# Mutating a nanobody against MJ0944

The surface covered by this nanobody combined helices, strands and a loop, with hydrophobic side chains lying among several lysines. It belonged to the target, MJ0944, an uncharacterized protein from Methanocaldococcus jannaschii. All structures and binding outcomes here were computed from models rather than measured.

Target sequence: MLIGILSKKYVKEILELLNEKGELHFSQIHKEIPTHMSSLNRTLNELVKLGLISKRKEDNKQALPKTYYKLTPLGKKALLLYEVEKIIENSKNNQNIIIQIINGKNHNIINAKIVNIHNK

Starting nanobody: QLQLVESGGGLVQPGGSLRLSCEASGFDSDYSTDGWYRQAPGKQRELVAYITYDGDIKYADSVKGRFTISRDNAKNTVYLQMNSLRPEDTAIYYCAKRAYSYDYPDRVYWGKGTPVTVSS

Here is the predicted structure of the unmutated complex.
Amino acid sequence: MLIGILSKKYVKEILELLNEKGELHFSQIHKEIPTHMSSLNRTLNELVKLGLISKRKEDNKQALPKTYYKLTPLGKKALLLYEVEKIIENSKNNQNIIIQIINGKNHNIINAKIVNIHNK
Amino acid sequence: QLQLVESGGGLVQPGGSLRLSCEASGFDSDYSTDGWYRQAPGKQRELVAYITYDGDIKYADSVKGRFTISRDNAKNTVYLQMNSLRPEDTAIYYCAKRAYSYDYPDRVYWGKGTPVTVSS
């Protein structure tokens, strides 16, 4: 379940890092994510398996390859769930929320509106 | 200090077998991409095999089906099982490690090499 993986420790930070920086290799990610390397590797592999990030190996015939990671289109869309969560958590109890997601080519747009409805 | 030490080389008859070992010391990570390279007299150093930190394995076409790379993370040791050896496998064999750690540079470390001679 996508929400389950997105709630795991450091997943948000990893996805946001790749969204901001683009393609990074393992050591670059580890510099920004304060976790043990085994935990990072396990998390990255899970994100690859679920299609939220992709990995590629550098084609280098004379040296051991670096492995690079980048956010996939699905991973970029998954970041919208963090934005929706923030909107819901910040709303007041008696406010209605209207969320509009406009999915154009090469980007996702989310709009949220809090509408007060007065009931007696 | 960071160090790689190869062992297991020597003189062997064609069709014979050798097992090379590469023991790493000074590295504080179990996560690395490890490999074996070889250099015959008058030739460029060439990849023999590698195993990535997440378990992907590659062999040079010339050794597929005859050589097997493996890794024992508990012993910080990488192995190359070489079977059905041929005179053209004669070379100095080097182990290489790209270790992923916060505490040292993201680069390839090389051993001193262990000679392998396949001859009658």

Numbering runs sequentially along each chain, without an antibody scheme. Each step mutated the best design so far, called the reference, and was compared with it.

## Step 1: Y102D

Binder Y102, in the third binding loop (CDR3), lay against target H30 and K31. With Y102D present, the binder's predicted hold tightened slightly, and this became the reference.

The aspartate made no lasting contact, but binder D106 gained a salt bridge to target K66. Added negative charge may have suited this lysine-rich surface.

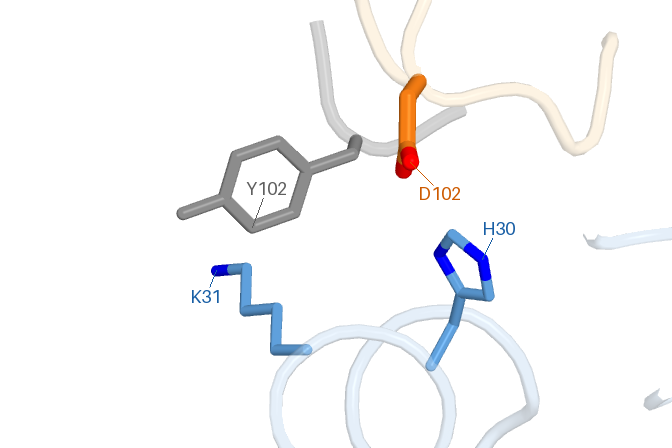
Y102D beside target H30 and K31, with the old side chain gray, the new one orange and target residues blue. Here and below, any dashes link polar atoms that lie close in one sampled model; the text goes by what most predictions agree on, which may be fewer bonds.

## Step 2: Y31T and A96F

Binder Y31 in CDR1 touched target S38 and N41, while A96 in CDR3 grazed target L64. In the prediction, the double mutant looked like a large step backward, and it was dropped.

No reliable binding pose emerged. Phenylalanine may have crowded target L64, but the mutations' effects could not be separated.

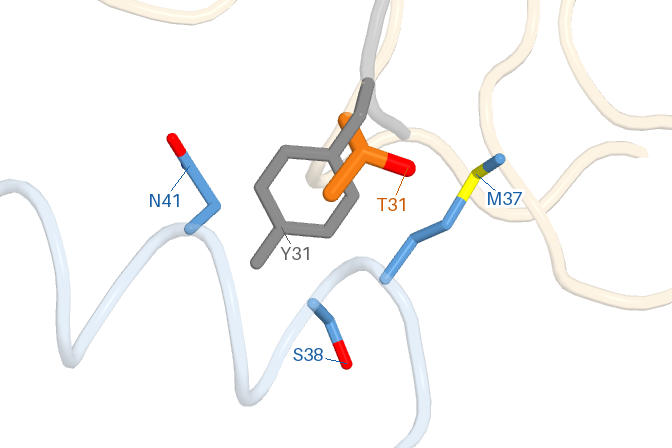
Y31T with target M37, S38 and N41.

## Step 3: Y31F and D102G

Binder Y31 still met target S38 and N41, while D102 had no steady partner. According to the prediction, this variant bound slightly better than the reference, and both mutations were kept.

F31 contacted target F26, M37 and N41, and G102 stayed free. Binder framework residue Y37 regained contact with target Q62 and a hydrogen bond to the A63 backbone. Phenylalanine plausibly suited its hydrophobic neighbours, though either mutation could have contributed.

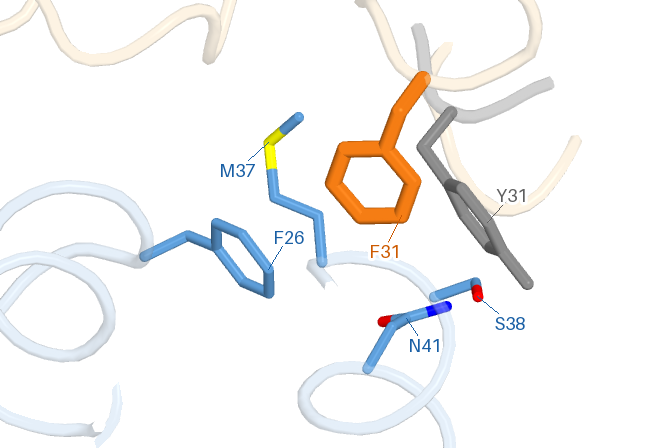
Y31F with target F26, M37, S38 and N41.

## Step 4: T52L and A96W

Binder T52 in CDR2 brushed target K57 and P65, and A96 rested on target L64. The variant's computed binding was judged far worse, so the reference stood.

The binder could not be placed with confidence. Both variants with a large ring at position 96 had fared badly, suggesting limited room, although neither isolated that position.

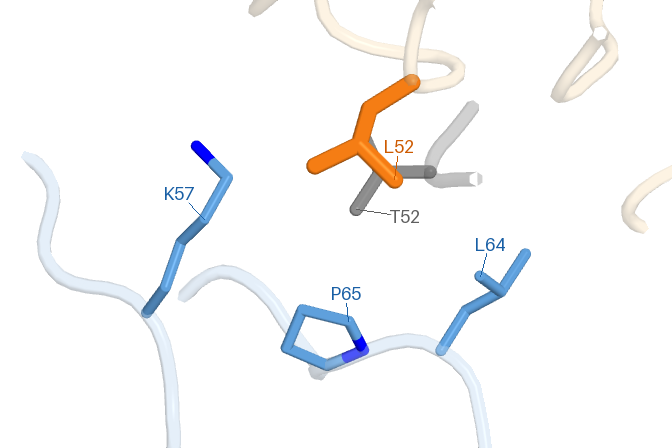
T52L with target K57, L64 and P65.

## Step 5: Y50D and Y53L

In the binder's CDR2, Y50 touched target P65, while Y53 lay against target F26, N41 and T67 and hydrogen-bonded to Y69. This mutant was predicted to bind more weakly and was set aside.

Without a trustworthy pose, contacts could not explain the result. Removing both rings may have cost packing surface.

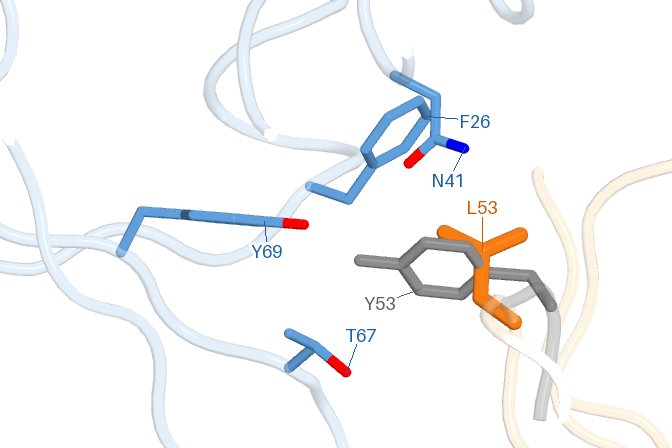
Y53L with target F26, N41, T67 and Y69.

## Step 6: Y104D

Binder Y104, in CDR3, had no persistent target contact. Once Y104D was present, the modelled hold tightened greatly, making this the new reference.

D104 also lacked a partner, but the interface shifted elsewhere. Binder T52 met target K57, binder D54 formed a salt bridge with that lysine, and the binder's Y53 backbone hydrogen-bonded to target N41. Binder R98 no longer pressed against the like-charged target K66. The benefit was probably indirect, through overall charge or loop shape.

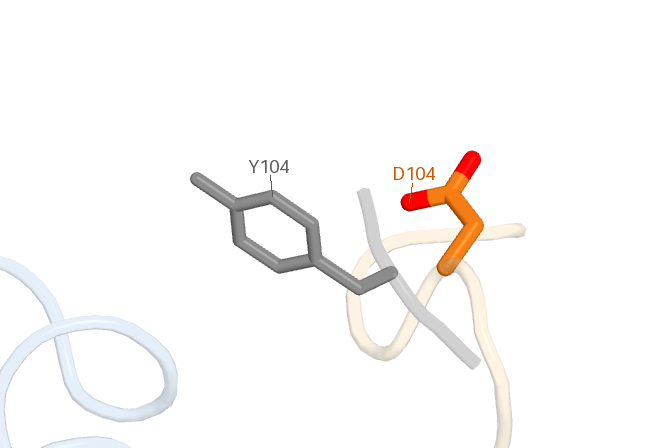
Y104D, with the old binder laid onto the new pose and no target residue close enough to draw.

## Step 7: R98L

Binder R98, in CDR3, touched target L64 and hydrogen-bonded to the backbone of L64 and P65. The R98L mutant looked like a major setback for predicted binding and was discarded.

Leucine only skimmed those residues, and its side chain cannot donate hydrogen bonds. The CDR2 contacts gained in step 6 vanished too, although binder D106 bridged to target K66. Arginine probably anchored the target loop.

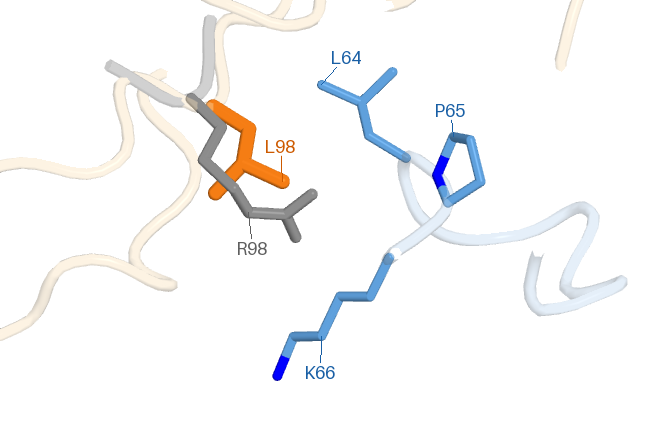
R98L with target L64, P65 and K66.

## Step 8: F31Y and D56T

Binder F31 contacted target F26, M37, S38 and N41, and D56 in CDR2 formed a salt bridge with target K57. The prediction had this variant binding worse than the reference, which was retained.

Y31 added a hydrogen bond to target N41, while the binder's Y53 backbone lost its own. T56 still touched target K57 but lacked the charge to pair with it. Either mutation could have been responsible.

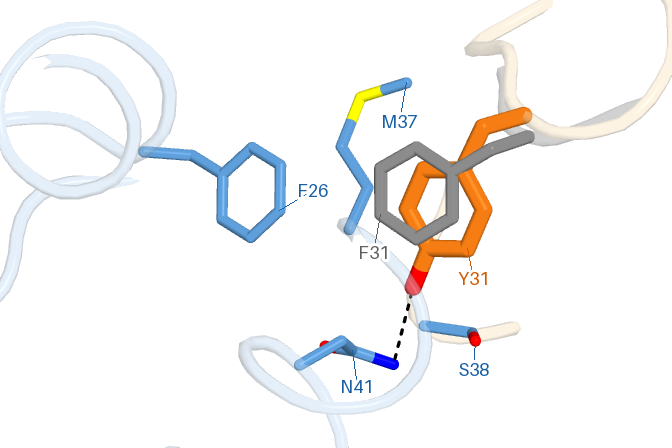
F31Y with target F26, M37, S38 and N41.

## Step 9: F31Y

Here binder F31, against the same helical patch, was mutated alone. Its replacement by tyrosine was judged worse for computed binding and was not kept.

Y31 again bonded to target N41 while the binder's Y53 backbone let go, and binder D54 lost its bridge to target K57. The added hydroxyl apparently disturbed a better arrangement, so a new hydrogen bond need not be a net gain.

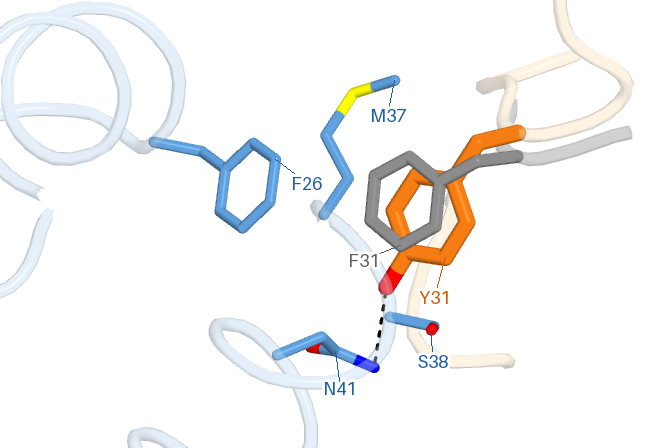
F31Y alone, with target F26, M37, S38 and N41.

## Step 10: V108W

Binder V108, in CDR3, sat against target L64. The V108W binder was predicted to bind far more weakly, and valine stayed.

Tryptophan reached target A63 as well as L64, and the binder's framework gained contacts with target K61. However, binder Y37 lost its bond to the target A63 backbone, A96 left target L64, and Y53 lost its bond to target N41. The bulky ring probably displaced the loop.

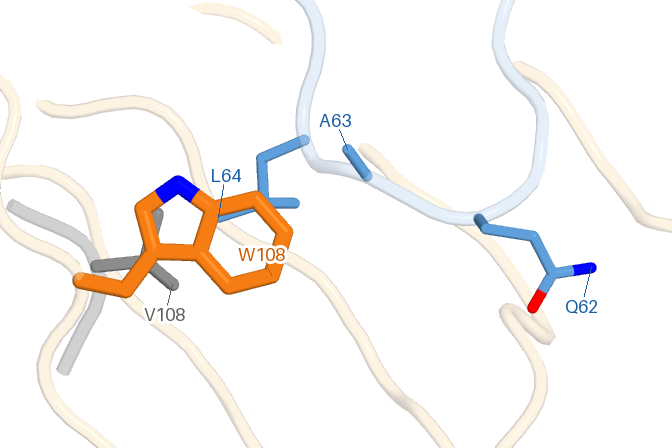
V108W with target Q62, A63 and L64.

## Step 11: Y53F

Binder Y53 touched target F26, N41 and T67, bonding to Y69 through its hydroxyl and to N41 through its backbone. With Y53F in place, the expected hold loosened, so the reference remained.

The ring kept its neighbours, but both hydrogen bonds disappeared. Binder D54 traded its bridge to target K57 for hydrogen bonds to N41 and N45. The hydroxyl likely helped position CDR2.

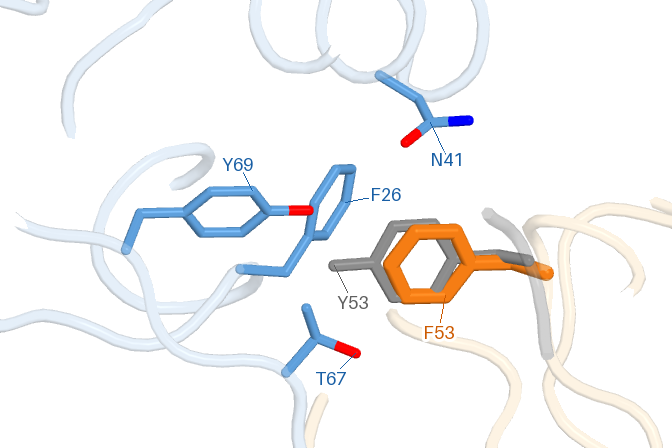
Y53F with target F26, N41, T67 and Y69.

## Step 12: F31T

Binder F31 spanned target F26, M37, S38 and N41. In the model, F31T looked like a step backward and was not carried forward.

Threonine reached only target F26 and M37, probably being too small to cover the patch.

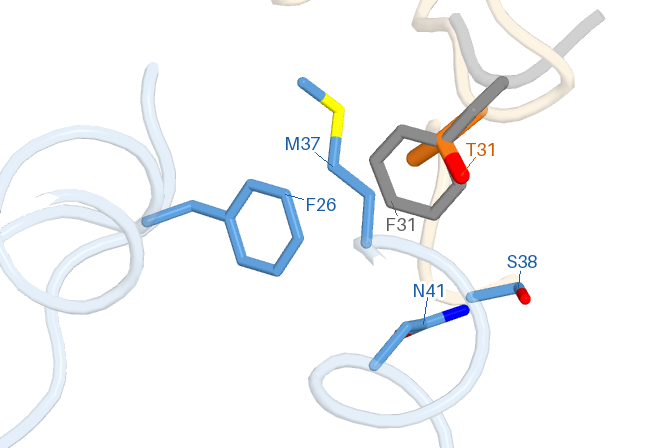
F31T with target F26, M37, S38 and N41.

## Step 13: V108M

Binder V108 leaned on target L64. According to the prediction, V108M bound about as well as the reference, which stayed unchanged.

Methionine touched target A63 and L64, while binder Y37 lost A63 and binder A96 lost L64. Gains and losses may have cancelled, with flexible methionine fitting more easily than tryptophan.

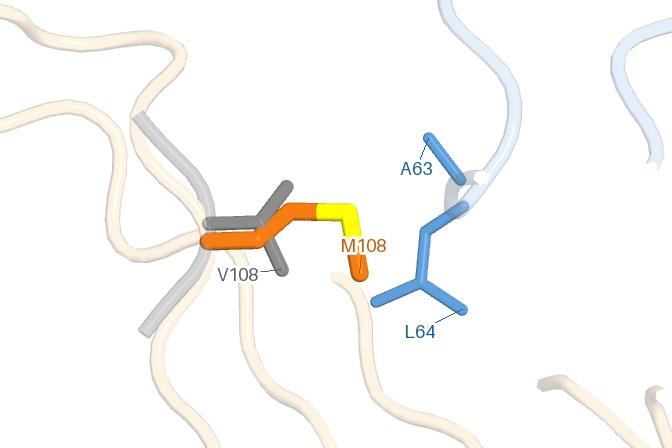
V108M with target A63 and L64.

## Step 14: F31Y and Y50D

Binder F31 covered the helical patch, and Y50 rested on target P65. Predicted binding of the double mutant was judged worse, and neither mutation was kept.

D50 still touched target P65 and formed a salt bridge with K57, while Y31 bonded to target N41. The contacts lost matched those in step 9, so F31Y might account for the decline, leaving the effect of Y50D uncertain.

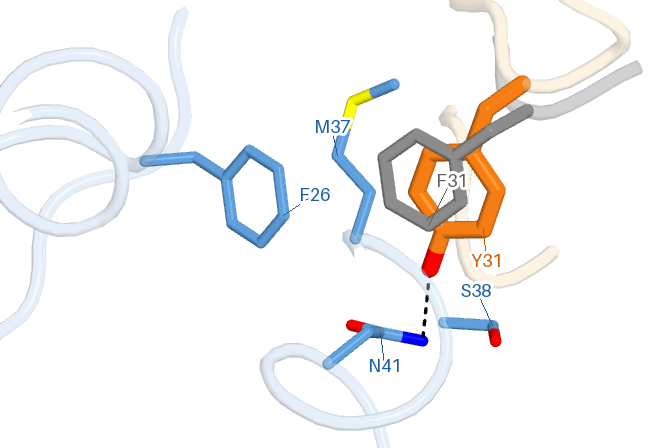
F31Y in the double mutant, with target F26, M37, S38 and N41.

## Step 15: D34N

Binder D34, in CDR1, made only glancing contact with target L64. The D34N binder was computed to bind about as strongly as the reference and was not adopted.

Asparagine made the same marginal contact, suggesting that this charge mattered little.

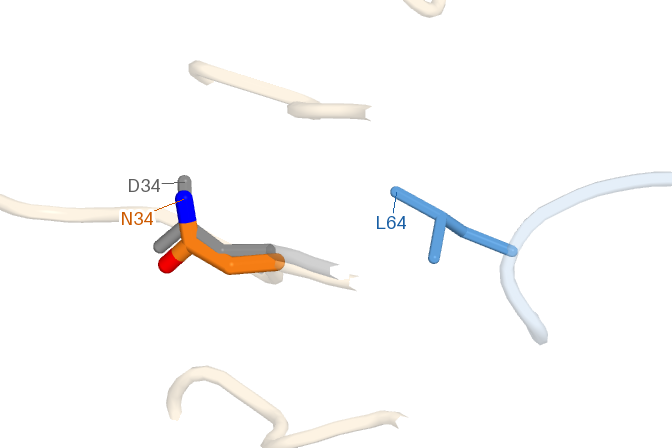
D34N with target L64.

## The resulting design

The best design came from step 6 and carried Y31F, Y102G and Y104D relative to the start. Its predicted binding was far better than the starting nanobody's, and its interface was modelled with confidence.

Final sequence: QLQLVESGGGLVQPGGSLRLSCEASGFDSDFSTDGWYRQAPGKQRELVAYITYDGDIKYADSVKGRFTISRDNAKNTVYLQMNSLRPEDTAIYYCAKRAYSGDDPDRVYWGKGTPVTVSS

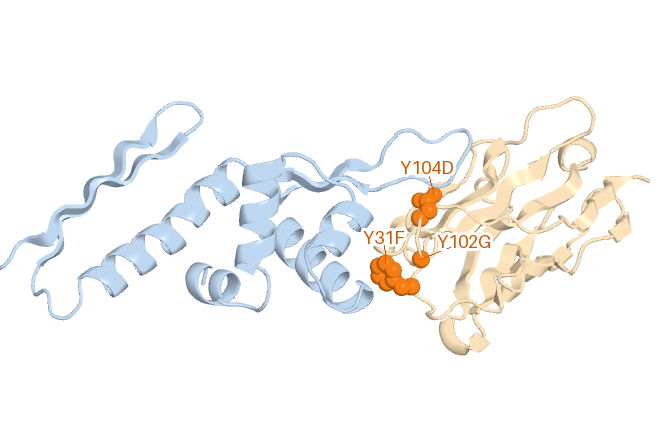
The whole final complex, with the target pale blue, the binder pale orange and side chains that differ from the start as orange spheres.

## What this target wants

The predictions favored surrounding target L64 with compact binder residues (T33, A96 and V108), while binder Y37 and R98 hydrogen-bonded to the target loop's backbone. On the helical patch they favored binder aromatics: phenylalanine at 31 and tyrosine at 53, whose hydroxyl reached target Y69. Binder Y50 and Y100 added packing against target P65 and F26, respectively. Binder acids at 54 and 56 met target K57, with D54 also bridging to K55, and aspartate at 104 helped without steady contact.

The predictions argued against tyrosine or threonine at binder position 31, phenylalanine at 53, leucine at 98 and tryptophan at 108. Large rings at 96 also looked risky, though only paired mutations tested them.